# Mutating a minibinder against a Virgibacillus spore coat protein

The binder covered a surface of strands, loops and a short helix on a Virgibacillus spore coat protein, modeled here from a sequence that may be a single domain. Nonpolar side chains lay there among polar and charged ones. All complexes were computed, and the binding outcomes drawn from them were predictions, not measurements.

Target: MDCHKCKGGKKVHLSLKDDHNCVCDKVKKIVQAQRQVEFDCDSSCHQFIQQLKGDQHRVQHTTIPFMLYCESTCKPFIGSGYVQKKTRCSSDHYYQYIETPFFKAKDVDKKCCAKLELLLPDTDFCCEHHCCDPCTCSYKDNPIKRFLATGVCLTVDLNKFIGINCLAPNTPVDMGAY

Starting binder, 68 residues: GEEYERLLRVIEEIRDRDGWLYDLFRRYAERFRDGDDDALRFIASMANFFMPDYEGFDEFFRYVRRRS

Structure prediction before any mutation:
Amino acid sequence: MDCHKCKGGKKVHLSLKDDHNCVCDKVKKIVQAQRQVEFDCDSSCHQFIQQLKGDQHRVQHTTIPFMLYCESTCKPFIGSGYVQKKTRCSSDHYYQYIETPFFKAKDVDKKCCAKLELLLPDTDFCCEHHCCDPCTCSYKDNPIKRFLATGVCLTVDLNKFIGINCLAPNTPVDMGAY
Amino acid sequence: GEEYERLLRVIEEIRDRDGWLYDLFRRYAERFRDGDDDALRFIASMANFFMPDYEGFDEFFRYVRRRS
Repeated sequence: MDCHKCKGGKKVHLSLKDDHNCVCDKVKKIVQAQRQVEFDCDSSCHQFIQQLKGDQHRVQHTTIPFMLYCESTCKPFIGSGYVQKKTRCSSDHYYQYIETPFFKAKDVDKKCCAKLELLLPDTDFCCEHHCCDPCTCSYKDNPIKRFLATGVCLTVDLNKFIGINCLAPNTPVDMGAY
Repeated sequence: GEEYERLLRVIEEIRDRDGWLYDLFRRYAERFRDGDDDALRFIASMANFFMPDYEGFDEFFRYVRRRS
């Protein structure tokens, strides 16, 4: 599928403005910010200088998860794919189909084709039913605690979306690590 | 089992309200029926995010926790 060209064979001025509600521009800024965090973490001298200055431990998240909305805007875009899983007691693998509205941008090119990784929301169930008087063990007590990075990627044309909903920064946990 | 049938009844009430979410929850409920416990975590996360005020899910998840 071809990425959409600018109208009239020349770039549309709208691509030059960051404050337009353009999904592609927002995703490009997200990718840039995520890469800046990775670069800062890999710069050992910078990290050591900050530690010497006595900076407190701050959690610096790596990812801004987001949802996308198609032009017929009543619902989120649902990405789908397959993850490889192992049975608990063997080396056998199987593929499990997954669907999710949550994504991490891995890359965006100048034609607004983006590589997105599927993220699965996850929660801890509050508790087993036992001593917890005010802990009712309901879903209201189990918000999204984390996102799982699935390693499943898809490529989309960002020009085909009318909206983006960015979530607070997070550090997804690799599914393969479990 | 009984857990799956209860989940279906809870999900059915959202069909007319949020068709896309109903469809998604139905597919994950089938995975839960087939033994994928991670599907229930997905449904709980999504219910909390998109439908925080729906008491049907709250009742269902209390029921599941009491039986585990």

Each candidate was made from, and compared with, the best design so far, called the reference. Mutations always refer to the binder.

Candidate 1. Trp20Gly removed a large ring from helix 2, where it had rested against the target's Lys75, Pro76 and Ile78. Predicted binding fell far behind that of the reference, which was kept. The variant could not be placed reliably on the target. Glycine probably left this loop uncovered, and may also have loosened the helix.

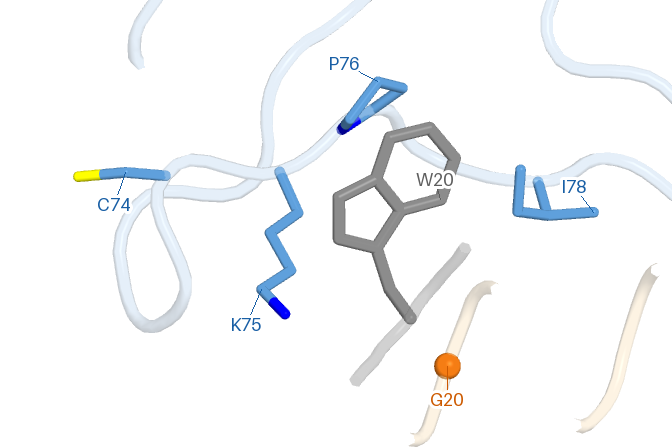
Trp20Gly beside target Lys75, Pro76 and Ile78, with the old side chain in gray, the new in orange and target residues in blue. Throughout, dashed lines are the polar contacts of just the one model drawn; some don't hold up in repeat predictions, and the text doesn't count them.

Candidate 2. Leu24Asn/Phe50Arg replaced a helix 2 leucine lying against the target's Glu99 and a helix 3 phenylalanine touching its Met67. According to the model, the pair likely diminished binding greatly, and it was discarded. No dependable complex emerged. Polar groups are costly to bury, and either substitution could have spoiled a nonpolar contact.

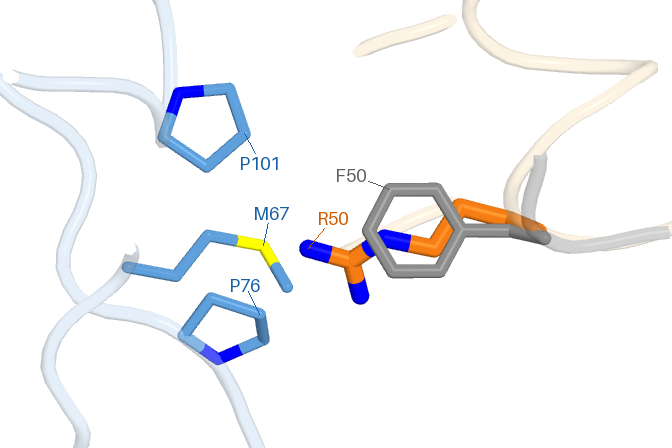
Phe50Arg, overlaid on the earlier pose, near target Met67, Pro76 and Pro101.

Candidate 3. Ala44Leu/Ser45Ala altered neighbors in helix 3 that touched the target's Phe125 and Pro121, respectively. The predicted verdict was a gain, and this became the reference. Leu44 reached the target's Thr123 and Tyr139 as well as Phe125, while Ala45 met Pro121, Asp122 and Thr123. Closer nonpolar packing or alanine's preference for helices may have helped, but the mutations were not separated here.

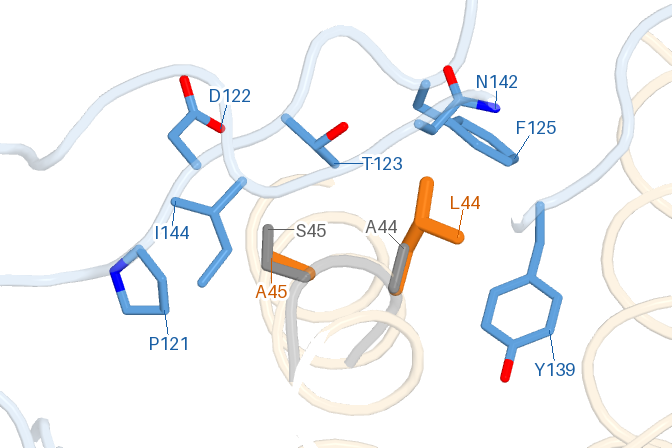
Ala44Leu/Ser45Ala with target Pro121, Asp122, Thr123, Phe125 and Tyr139.

Candidate 4. Arg27Gln/Asp36Tyr changed a helix 2 arginine that formed a salt bridge with the target's Glu99 and a loop aspartate hydrogen-bonded to its Gln96. Given these mutations, the model expected much weaker binding, so the reference stood. The variant's placement was uncertain. Glutamine lacks the charge for a salt bridge and tyrosine is far bulkier than aspartate, so either polar link may have been missed.

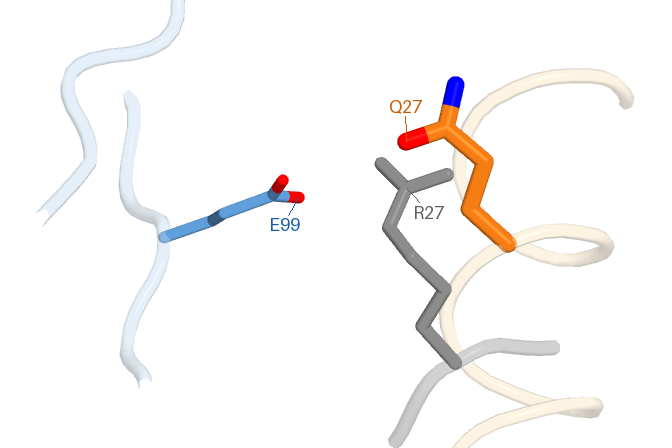
Arg27Gln beside target Glu99.

Candidate 5. Ala47Ile/Val64Phe enlarged a helix 3 residue whose backbone bonded to the target's Tyr139 and a helix 4 residue touching its Phe125. Predicted binding resembled that of the reference, which was retained. Ile47 made no lasting contact, and Phe64 simply met Phe125 again. The added bulk apparently found nothing new to cover.

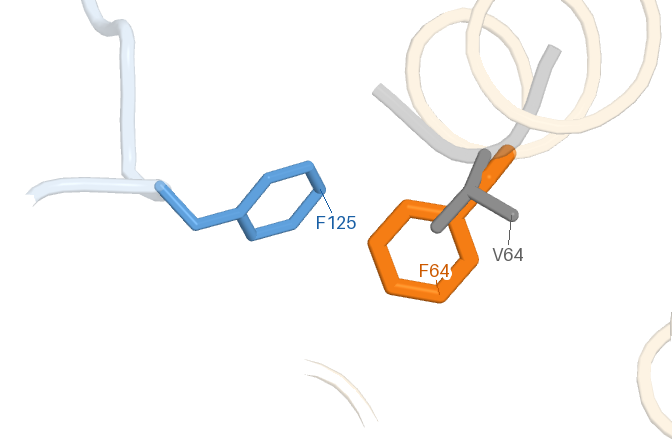
Val64Phe beside target Phe125.

Candidate 6. Leu44Val/Phe57Lys shortened the leucine spanning the target's Thr123, Phe125 and Tyr139, and replaced a helix 4 ring that also touched Tyr139. The model suggested no real effect on binding, and the pair was not adopted. Val44 kept only Thr123, and Lys57 had no persistent partner. Neither original contact with Tyr139 therefore seemed essential.

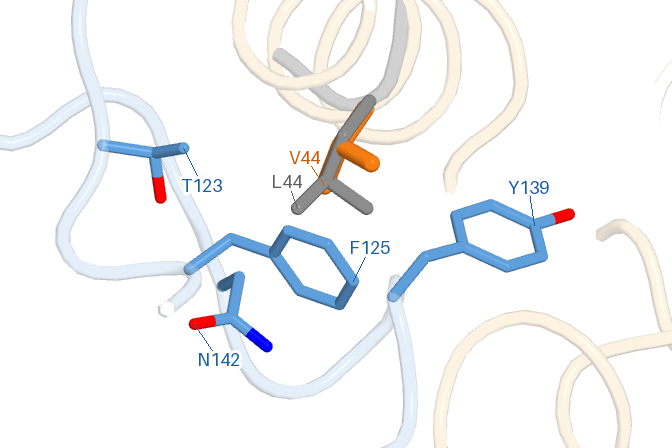
Leu44Val with target Thr123, Phe125 and Tyr139.

Candidate 7. Phe42Arg/Leu44Ala put a charge where a helix 3 ring had covered the target's Leu120 and Pro121, and trimmed the leucine that met Thr123, Phe125 and Tyr139. The computed verdict was a large loss, leaving the reference in place. The model settled on no trustworthy arrangement. Arginine on a nonpolar patch was the likelier cause, since shortening residue 44 had just been tolerated.

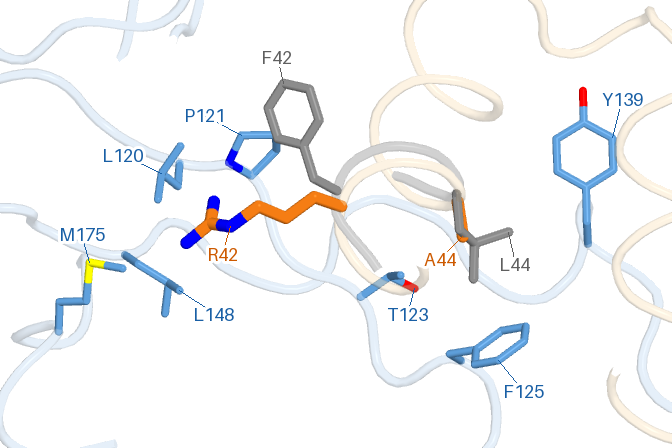
Phe42Arg/Leu44Ala, overlaid on the earlier pose, near target Leu120, Pro121, Thr123, Phe125 and Tyr139.

Candidate 8. Asn48Gly/Phe49Tyr changed two helix 3 residues: Asn48 had bonded to the backbone of the target's Tyr139, and Phe49 had nestled among Met67, Phe102, Ile144 and Leu167. With this pair, the model expected improved binding, and it became the reference. The binder shifted, with Gly48 only grazing the target and Tyr49 lying against Pro143 and Ile144. The binder's Trp20 additionally reached Met67 and Pro101. Removing a side chain may have allowed a better overall fit, although neither mutation was tested alone.

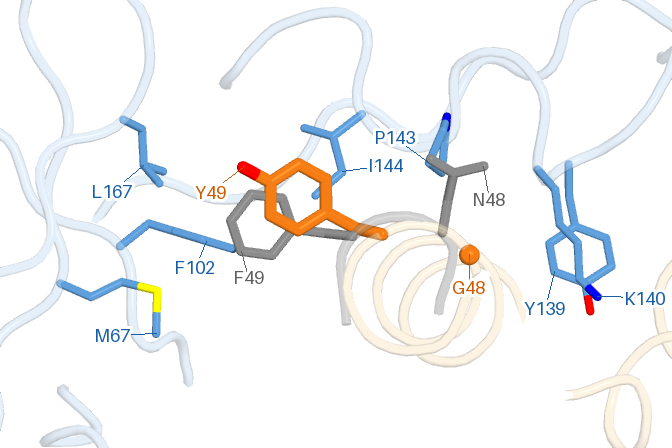
Asn48Gly/Phe49Tyr with target Met67, Phe102, Tyr139, Pro143, Ile144 and Leu167.

Candidate 9. Phe42Leu/Val64Gly reduced side chains touching the target's Pro121 and Phe125, respectively. Modeled binding trailed that of the reference, and both mutations were dropped. Leu42 still met Leu120 and Pro121, but Gly64 scarcely reached Phe125. Losing the ring, uncovering Phe125 or weakening helix 4 with glycine could each have contributed.

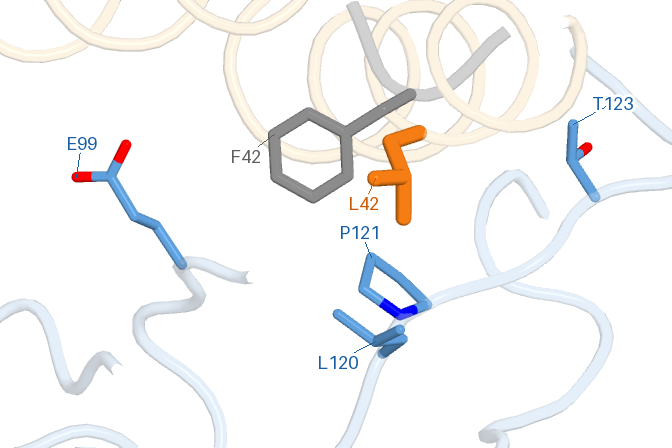
Phe42Leu with target Leu120 and Pro121.

Candidate 10. Asp18Ile made a loop residue nonpolar at a position with no regular target contact. The model indicated that it likely diminished binding, so Asp18 stayed. Ile18 also found no partner, and the scattered contact changes elsewhere did not explain the result. Aspartate may have supported the binder's own loop before helix 2.

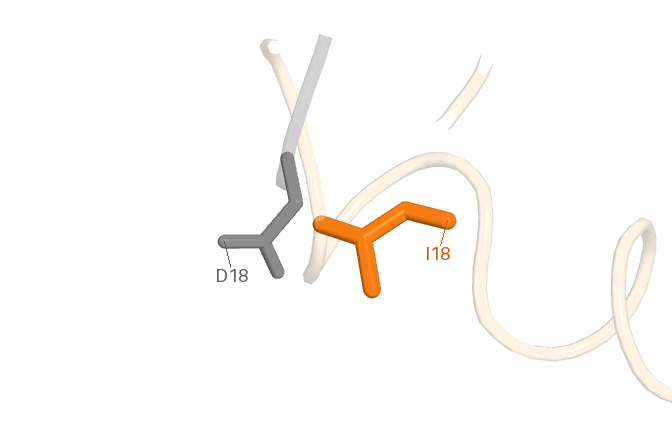
Asp18Ile, with no target residue near enough to be drawn.

Candidate 11. Leu44Ala, this time alone, shortened a side chain that now touched the target's Phe125 and Tyr139. The predicted verdict was neutral, and the reference kept Leu44. Alanine still reached Phe125, so little seemed to depend on size here. By inference, Ser45Ala may have mattered more in candidate 3, and Phe42Arg in candidate 7, though the background had since changed.

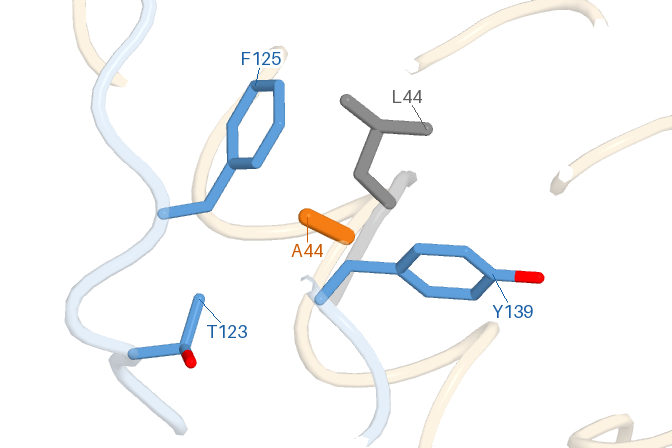
Leu44Ala with target Thr123, Phe125 and Tyr139.

Candidate 12. Arg41Lys/Phe42Met replaced a helix 3 arginine lying along the target's Thr123 and Phe125 and the ring over its Pro121. For this pair the model expected diminished binding, and it was set aside. Lys41 formed a salt bridge with Asp122, and Met42 touched Thr100 and Pro121. A flexible methionine may have suited proline less well than a flat ring did, but the lysine could also have been responsible.

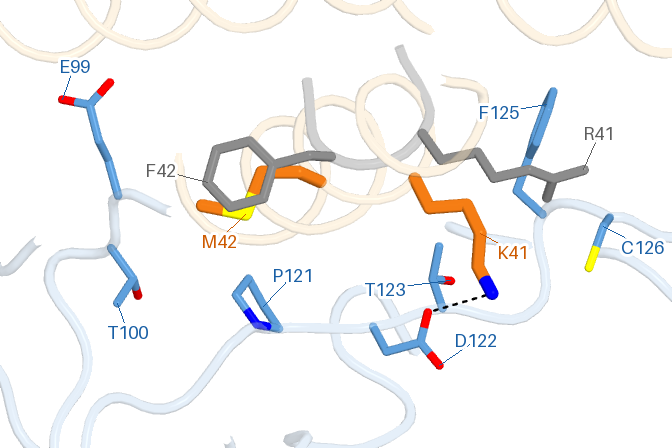
Arg41Lys/Phe42Met with target Thr100, Pro121, Asp122, Thr123 and Phe125.

Candidate 13. Trp20Tyr substituted a smaller ring for one contacting the target's Met67, Lys75, Pro76, Ile78 and Pro101. Computed binding was similar to that of the reference, so Trp20 remained. The binder repositioned, and Tyr20 retained Lys75, Pro76 and Ile78 while hydrogen-bonding to the Pro76 backbone. Alongside the glycine result, this suggested that either aromatic side chain could cover the loop adequately.

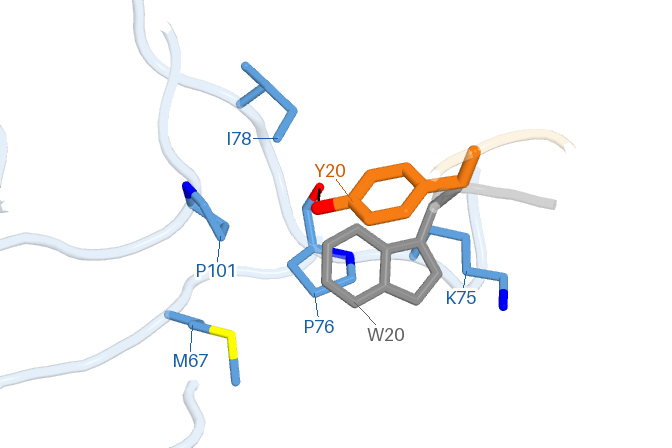
Trp20Tyr with target Met67, Lys75, Pro76, Ile78 and Pro101.

Candidate 14. Leu24Ile moved the branch point of the helix 2 side chain that lay against the target's Glu99. By the model's account, it likely enhanced binding, and it became the reference. Ile24 touched Ile78 as well as Glu99, and the binder's Arg41 regained its salt bridge with Asp122. Branching nearer the backbone perhaps fitted this site better while keeping it nonpolar.

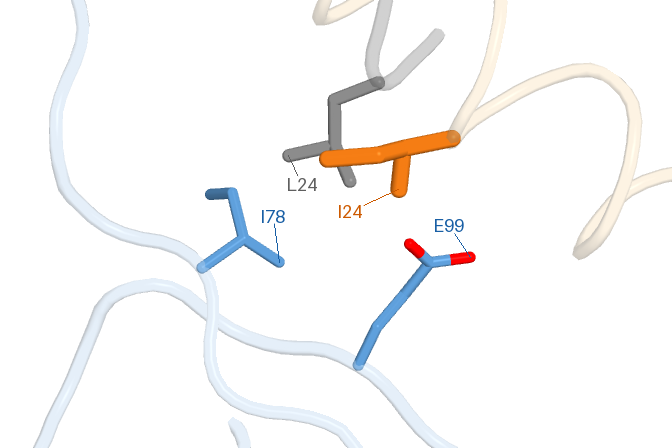
Leu24Ile with target Ile78 and Glu99.

Candidate 15. Asp53Asn/Asp58Glu neutralized a loop residue grazing the target's Lys140 and lengthened a helix 4 aspartate that bonded to Tyr139 and paired with Lys140. The modeled verdict was neutral, and the reference was unchanged. Asn53 had no consistent contact, Glu58 only leaned against Tyr139, and nearby backbone bonds to Lys140 disappeared. These polar links seemed dispensable, or were offset by the binder's Phe57 meeting Tyr139.

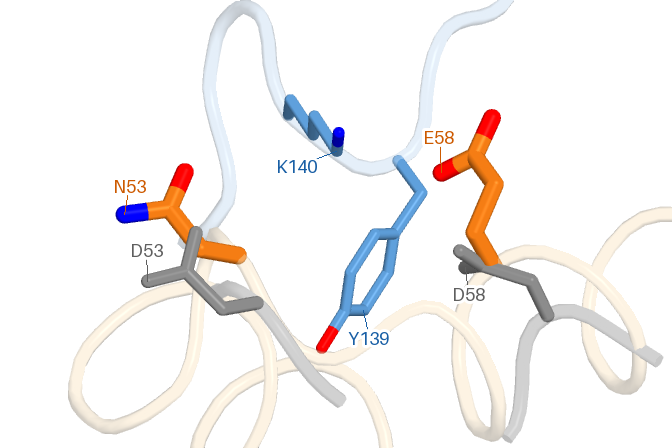
Asp53Asn/Asp58Glu with target Tyr139 and Lys140.

Candidate 16. Ile24Val/Arg65Lys shortened the residue touching the target's Ile78 and Glu99, and replaced a helix 4 arginine that brushed Glu128 and His129. Given both, the model expected essentially unaltered binding, and neither was adopted. Val24 kept only Glu99, while Lys65 made no stable contact. Reaching Ile78 was thus unlikely to explain isoleucine's advantage fully; the branching it shares with valine may have mattered more.

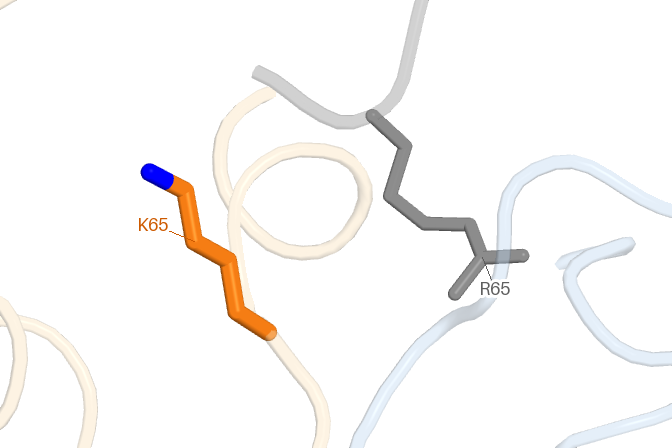
Arg65Lys, with the old binder overlaid on the new pose and no target residue near enough to be drawn.

The best design was candidate 14, carrying Leu24Ile/Ala44Leu/Ser45Ala/Asn48Gly/Phe49Tyr. Its interface was modeled with confidence, and its predicted binding far surpassed that of the starting binder.

Final binder: GEEYERLLRVIEEIRDRDGWLYDIFRRYAERFRDGDDDALRFILAMAGYFMPDYEGFDEFFRYVRRRS

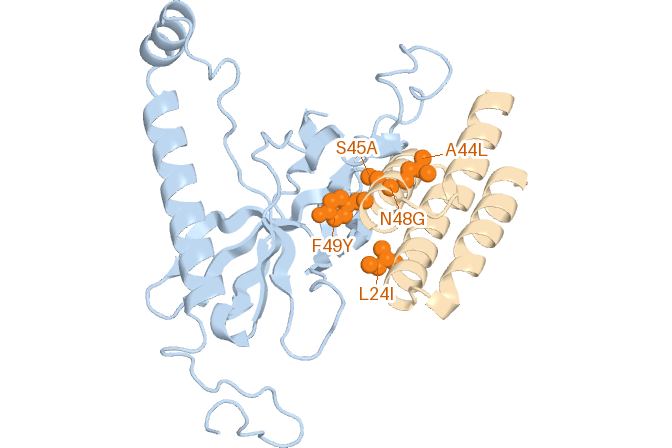
The final complex, with the target in pale blue, the binder in pale orange and side chains that differ from the start as orange spheres.

The predictions favored nonpolar coverage of the target by helices 2 and 3. This meant an aromatic residue at binder position 20 over the target's Lys75, Pro76 and Ile78, and isoleucine, or possibly valine, at 24 beside Glu99. Phenylalanine at 42 covered Leu120 and Pro121, with a small alanine at 45 nearby. Gly48 and Tyr49 were favored as a pair, and in the final model the rings at 49 and 50 both met the target's Met67 and Phe102.

The favored design also kept polar links from the binder's Arg27 to Glu99 and from its Asp36 to Gln96, along with Asp18 in the binder's loop. Position 44 accepted leucine, valine or alanine, and positions 47, 53, 57, 58 and 65 tolerated the changes tried. The predictions argued against glycine at 20 and isoleucine at 18. On the less direct evidence of paired mutations, they also discouraged glycine at 64, replacing Phe42, and placing polar or charged groups at 24 or 50.